# Side-chain swaps in a nanobody designed against an Agriterribacter response regulator

The target was a response regulator from Agriterribacter, possibly a single domain of the full protein. Its binding site comprised two helical stretches and neighboring loops, with a mixture of hydrophobic, polar and charged side chains.

Target sequence: MTGKKIFILDDDRDILDSMRMVLEFKGYTIHTSASVENLKHISEKDPDLLLIDLWMSGVDGSDICRQLKNNTQTRHIPVVIISANANIKELSLNCKADGYLSKPFEIDELLSTVQRYTSNT

Starting nanobody sequence: QVQLVESGGGLVQAGGSLRLSCAASGSVSSAASMGWYRQAPGKQRELVATIIADFLPDYADSVKGRFTISRDNAKNTVYLQMNSLKPEDTAVYYCRHSTVVRREEYEYWGQGTQVTVSS

Residues were numbered sequentially along each chain, not by an antibody scheme, and CDR1 to CDR3 denote the nanobody's binding loops. Each candidate was made from, and compared with, the best design so far. All structures and binding effects came from computation rather than experiment.

## 1. D54A

Binder D54, in CDR2, formed a salt bridge with target K40 while lying near the like-charged target E37. With alanine there, predicted binding was much weaker. No reliable pose emerged, but the result suggested that the attraction to the lysine outweighed any repulsion from the glutamate.

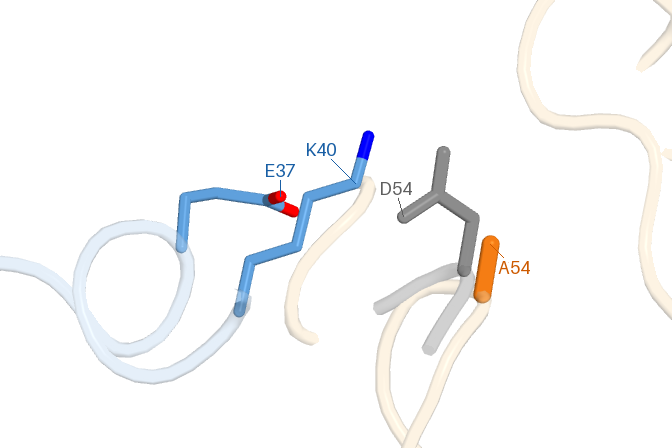
D54A is shown beside target E37 and K40, with the old side chain gray, the new one orange and target residues blue. Throughout, dashed lines are the polar contacts of just the one model drawn; the text follows the consensus of the predictions, so the two can differ.

## 2. F55N

Asparagine replaced binder F55, a CDR2 residue that rested against target E37, L39 and K40. The swap was computed to be strongly unfavorable, and the binder's placement became uncertain. A small polar amide probably could not cover the leucine and the aliphatic parts of the charged side chains as the ring had.

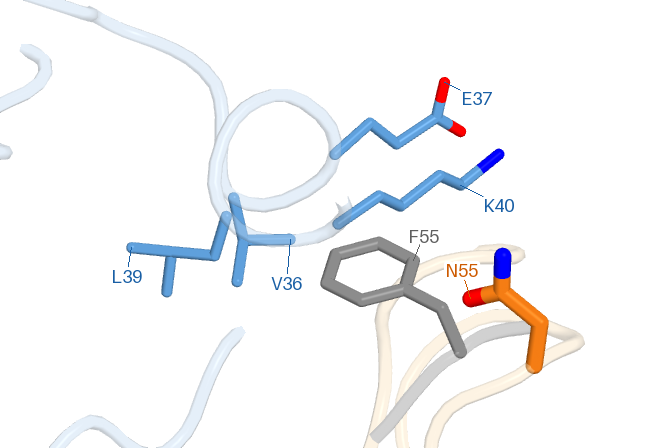
F55N is shown with target V36, E37, L39 and K40.

## 3. D58N

In CDR2, binder D58 lay against target Q67 and N70 and hydrogen-bonded to the latter. The asparagine candidate was inferior by the score. Its contacts could not be assigned, but since the two side chains are similar in size, the change in charge or hydrogen-bonding pattern was the likely cause.

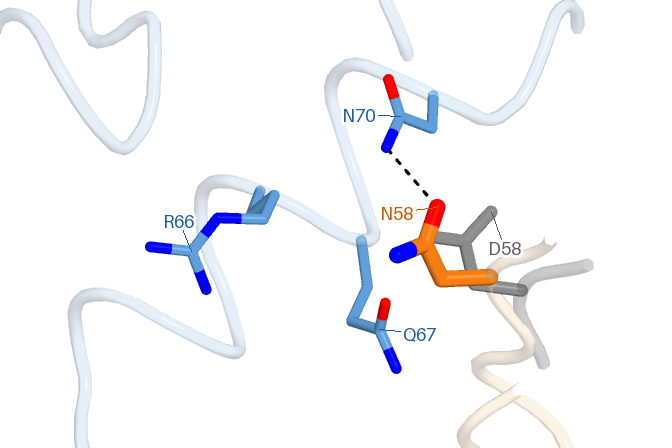
D58N is shown with target R66, Q67 and N70.

## 4. A32G/D54Q/R103Q

This candidate altered every CDR. Binder A32 had grazed target G58, binder D54 had paired with target K40, and binder R103 had leaned on target W55. Predicted binding was far weaker, with no dependable pose. Loss of the salt bridge would agree with the D54A result, although the swaps' effects could not be separated.

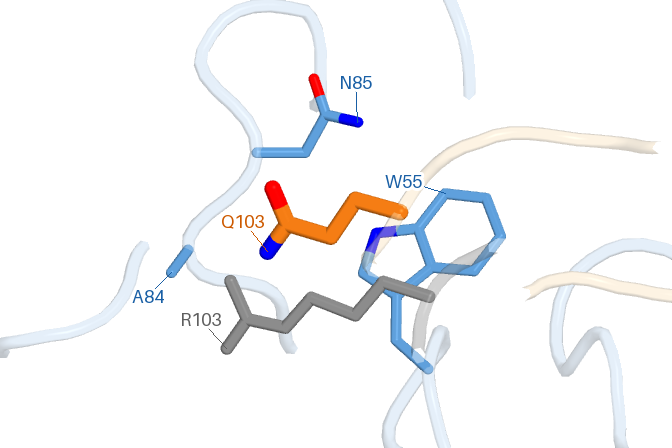
R103Q is shown with target W55, A84 and N85.

## 5. F55Y/L56R/T99I

Binder F55 covered target E37, L39 and K40, and its neighbor L56 lightly contacted target I64, Q67 and L68. In CDR3, binder T99 hydrogen-bonded to the backbone of target G58. Together the swaps were computed to be highly unfavorable, leaving the complex poorly defined. An added hydroxyl, a charge beside hydrophobic residues or a lost hydrogen bond could each have contributed.

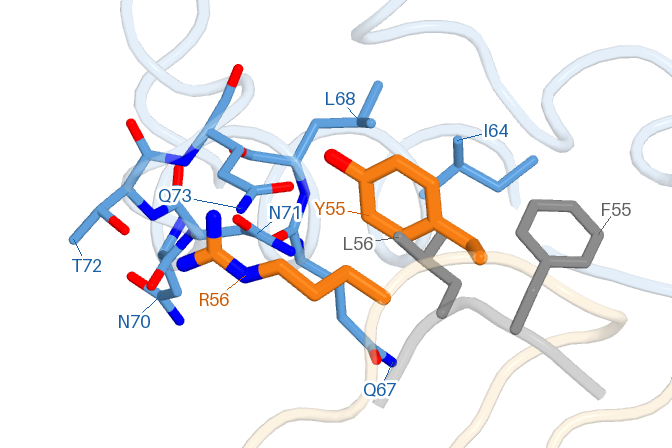
F55Y and L56R are overlaid on the earlier design's pose, near target I64, Q67, L68 and N70 to Q73.

## 6. L56P

Here only binder L56 changed, at its slight contact with target I64, Q67 and L68. By the score, the proline candidate was far inferior, and it could not be placed reliably. Proline restricts the backbone and lacks an amide hydrogen, so it may have distorted CDR2 besides removing the leucine's reach.

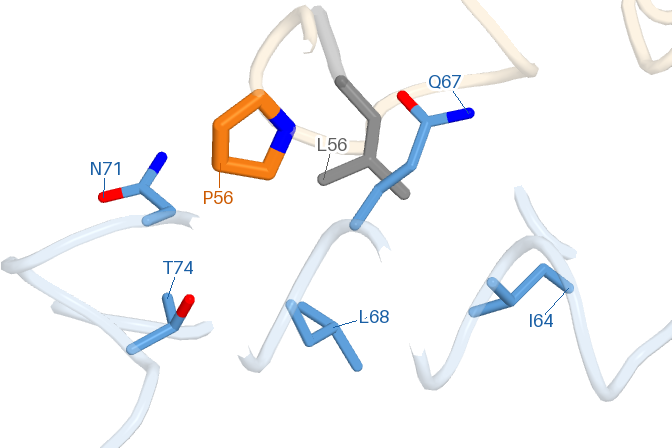
L56P is overlaid on the earlier design's pose, near target I64, Q67 and L68.

## 7. I51L

Binder I51, in CDR2, made only glancing contact with target Q67. Exchanging it for its isomer leucine gave weaker predicted binding and an uncertain pose. The contacts did not explain this result; the side chain's shape may have mattered within the nanobody itself.

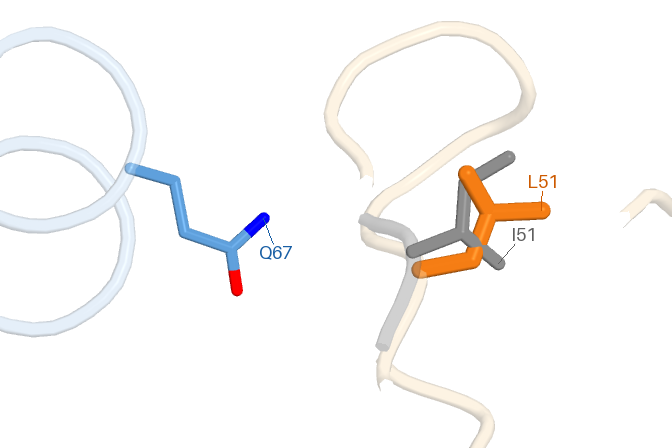
I51L is shown with target Q67.

## 8. I52E

Glutamate replaced binder I52, the CDR2 residue nestled among target V36, V59, D63, I64 and Q67. This swap was computed to be very unfavorable. No trustworthy pose remained, plausibly because the original arrangement would have buried a carboxylate in a largely hydrophobic patch beside the acidic target D63.

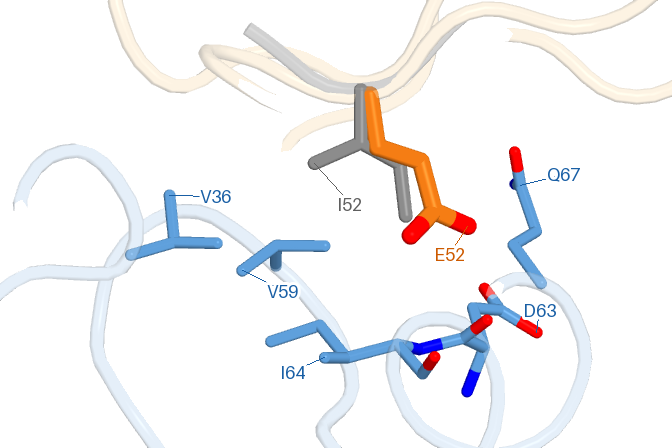
I52E is overlaid on the earlier design's pose, among target V36, V59, D63, I64 and Q67.

## 9. I51R

Binder I51, which only brushed target Q67, was changed to the long, charged arginine. Predicted binding was much weaker, and the interface was unresolved. Taken with I51L, this suggested that isoleucine supported the shape of CDR2, with the more drastic replacement costing more.

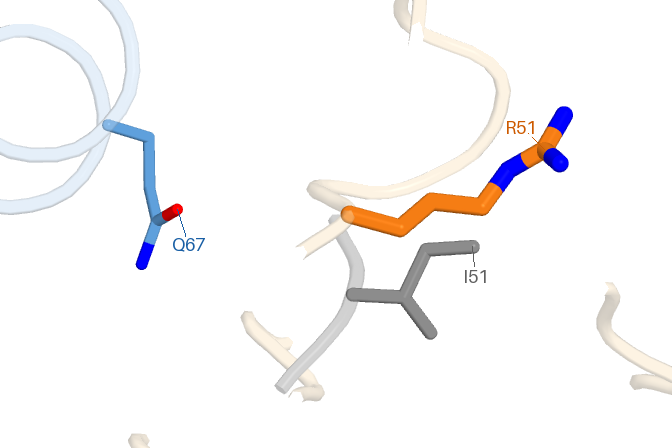
I51R is shown with target Q67.

## 10. S33N

Binder S33, in CDR1, had no consistent contact with the target. The asparagine candidate was superior by the score and replaced the starting sequence as the best design so far.

Binder N33 hydrogen-bonded to target D63 and Q67, probably because its longer side chain spanned a gap that serine could not. Elsewhere, binder L56 settled against target L68, binder S30 lost its hydrogen bond to target E37, and binder E105 was no longer close to the like-charged target D60.

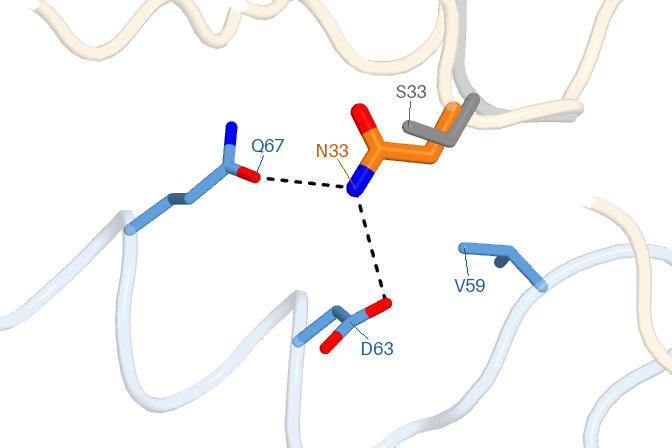
S33N is shown with target V59, D63 and Q67.

## 11. D58Y

Tyrosine replaced binder D58, which contacted target Q67 and hydrogen-bonded to target N70. Predicted binding was stronger, and the swap was carried forward with S33N.

The ring lay across target R66, Q67 and N70, while the backbone of binder Y59 gained a hydrogen bond to target N70. Broader packing probably more than repaid the loss of the carboxylate, a compensation that asparagine had not offered.

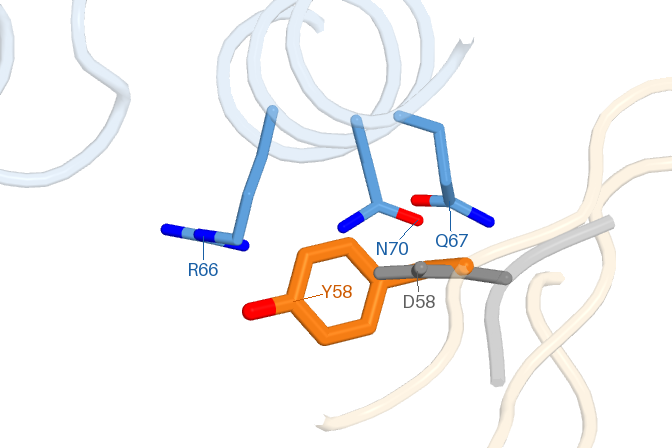
D58Y is shown with target R66, Q67 and N70.

## 12. L56R

Binder L56 now sat firmly against target I64, Q67 and L68, and its backbone hydrogen-bonded to that glutamine. Arginine, introduced alone this time, was computed to be strongly unfavorable. No pose was well supported. As with proline, the result suggested that this largely nonpolar part of the helix needed leucine's hydrophobic bulk.

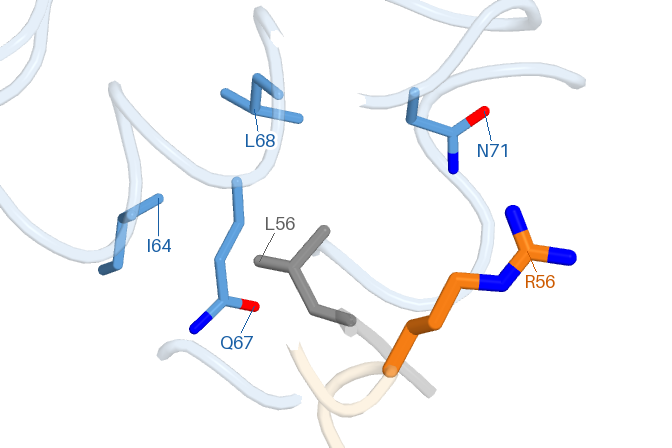
L56R is shown with target I64, Q67, L68 and N71.

## 13. V100Q

In CDR3, binder V100 touched target V59 and D60 and shared a backbone-to-backbone hydrogen bond with target G58. Glutamine left predicted binding essentially unchanged, and the candidate was not kept.

Binder Q100 preserved those contacts, reached target W55 and hydrogen-bonded to the backbone of target L54 and M56. However, binder T50 lost its hydrogen bond to target Q67. That loss, or the cost of stripping water from the amide, may have offset the gains.

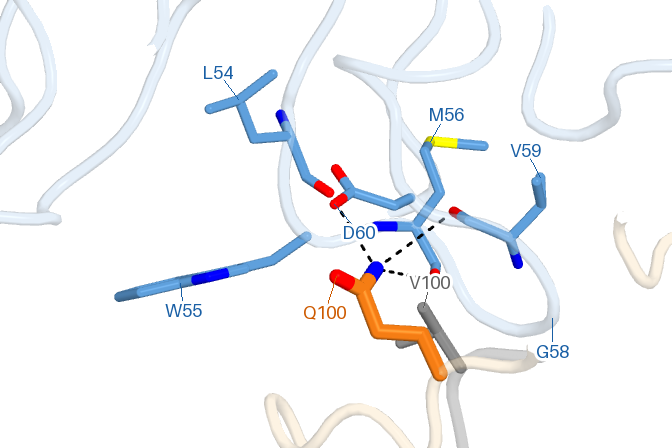
V100Q is shown with target L54, W55, M56, G58, V59 and D60.

## 14. F55E

The ring of binder F55, lying on target E37, L39 and K40, was exchanged for glutamate. The candidate was far inferior by the score and had no well-defined pose. Any pairing with target K40 apparently failed to replace the ring's packing, and target E37 may have repelled the new charge.

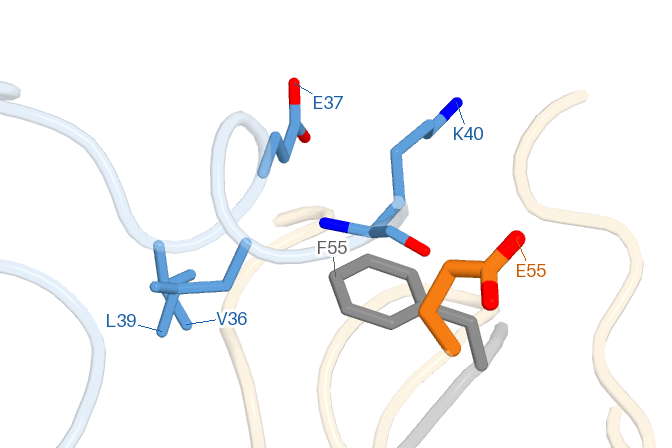
F55E is shown with target V36, E37, L39 and K40.

## 15. F55P

Proline took the place of binder F55 over the same target residues, E37, L39 and K40. Predicted binding became much weaker, and the new contacts could not be determined. Together with the asparagine and glutamate results, this pointed to a need for a large hydrophobic surface, although proline may also have bent the loop.

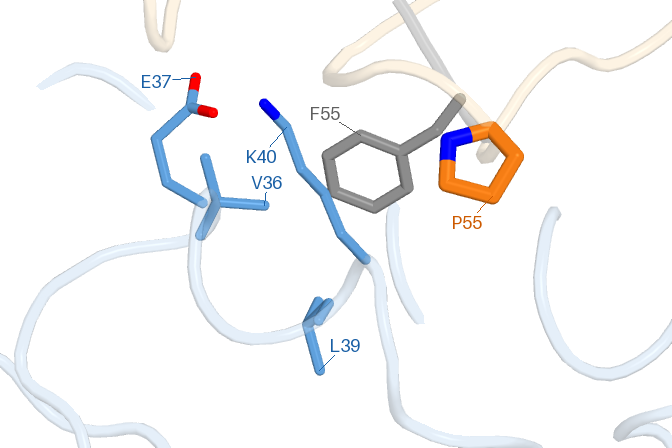
F55P is shown with target V36, E37, L39 and K40.

## 16. A31I/S98K/V100Q

Binder A31, in CDR1, skimmed target V36, G58 and V59, and binder S98, in CDR3, scarcely reached target G58. Binder V100 contacted the target loop from G58 to D60. The combination was computed to be favorable, and all three swaps joined S33N/D58Y in the best design so far.

Binder I31 fitted against target V36, E37 and G58, and binder K98 formed a salt bridge with target D63. Binder Q100 kept valine's contacts and again bonded to the backbone of target L54 and M56. The hydrogen bond from binder T50 to target Q67 disappeared, as did the close approach of binder D54 to target E37. Because V100Q alone had been neutral, the gain probably required the added packing, the salt bridge or both, but neither was isolated.

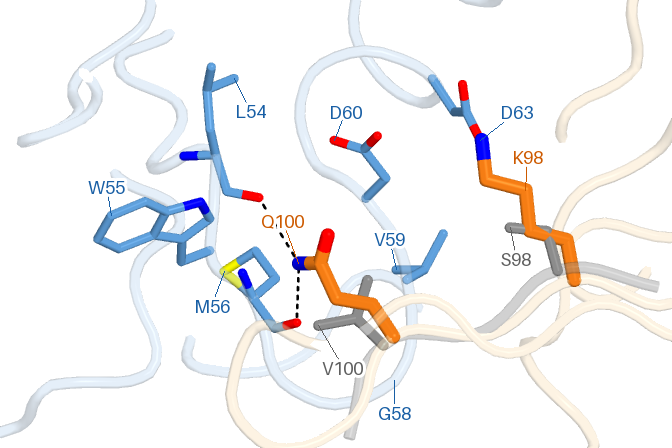
V100Q and S98K are shown with target L54 to M56, G58 to D60, and D63.

## 17. I31A/Y58D/Q100V

These swaps restored starting residues while retaining binder N33 and K98. Binder I31 had contacted target V36, E37 and G58; binder Y58 had covered target R66, Q67 and N70; and binder Q100 had bonded to the backbone of target L54, M56 and G58. The candidate was inferior by the score.

Binder A31 made only faint contact, and binder V100 lacked glutamine's side-chain hydrogen bonds. Binder D58 formed a salt bridge with target R66 and a hydrogen bond to target N70, but binder Y59 lost its backbone bond to that asparagine. Binder T50 and T99 regained their hydrogen bonds, while binder D54 again approached the like-charged target E37. The added polar contacts apparently did not repay the losses, though no single reversal could be blamed.

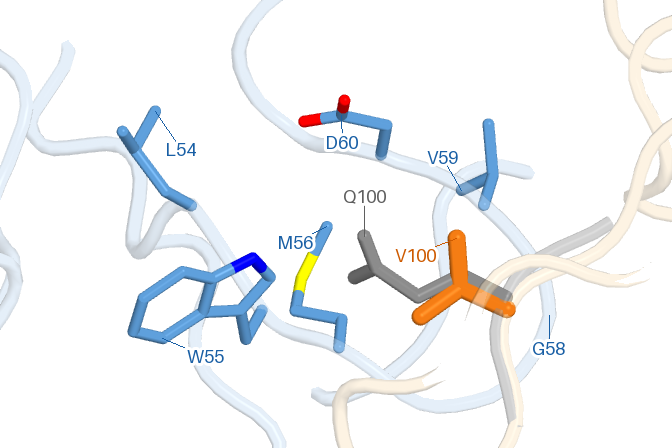
Q100V is shown with target L54, W55, M56, G58, V59 and D60.

## 18. I31W/Y58T/R103Y

Before these swaps, binder I31 lay against target V36, E37 and G58, binder Y58 against target R66, Q67 and N70, and binder R103 against target W55. Predicted binding was far weaker, and no credible pose was obtained. Tryptophan may have been too bulky, threonine too small or tyrosine a poor substitute for arginine; their separate effects remained unknown.

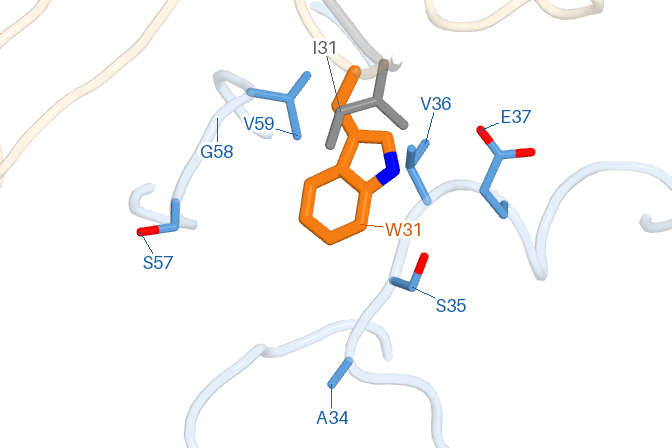
I31W is shown with target A34 to E37 and S57 to V59.

## The resulting design and the target's preferences

The best design overall was candidate 16, carrying A31I/S33N/D58Y/S98K/V100Q. It was far superior to the starting nanobody by the score, and its interface was predicted with confidence.

Final nanobody sequence: QVQLVESGGGLVQAGGSLRLSCAASGSVSSIANMGWYRQAPGKQRELVATIIADFLPYYADSVKGRFTISRDNAKNTVYLQMNSLKPEDTAVYYCRHKTQVRREEYEYWGQGTQVTVSS

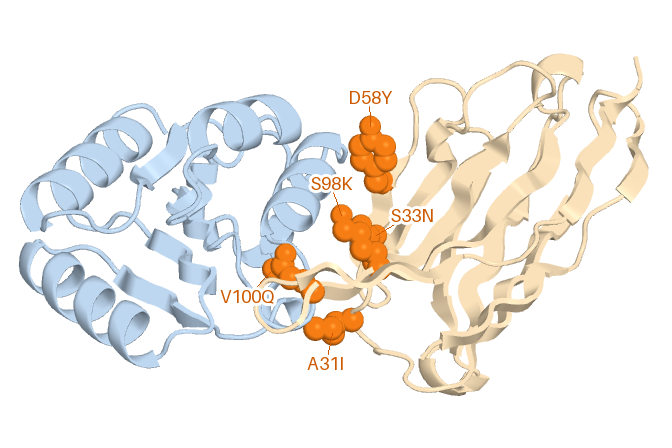
The whole final complex is shown with the target pale blue, the binder pale orange and side chains that differ from the start as orange spheres.

The predictions favored an interface built around hydrophobic CDR2 side chains. Binder I52 occupied the patch around target V36, V59 and I64, the ring of binder F55 covered target L39 and its neighbors, and binder L56 met target I64 and L68. Alongside these, the predictions preferred an acid at binder position 54 for target K40, and an aromatic ring at binder position 58 across target R66, Q67 and N70.

Outside CDR2, they favored an amide at binder position 33 to hydrogen-bond with target D63 and Q67. A branched hydrophobic residue at binder position 31, a positive charge at 98 facing target D63, and a glutamine at 100 reaching the target's loop backbone were favorable as a set. Binder R103 remained against target W55 but was never varied alone.

The predictions disfavored charge at binder positions 52, 55 and 56, proline at 55 or 56, a small polar residue at 55, and removal of the acid at 54. They also argued against replacing binder I51, even though it hardly contacted the target.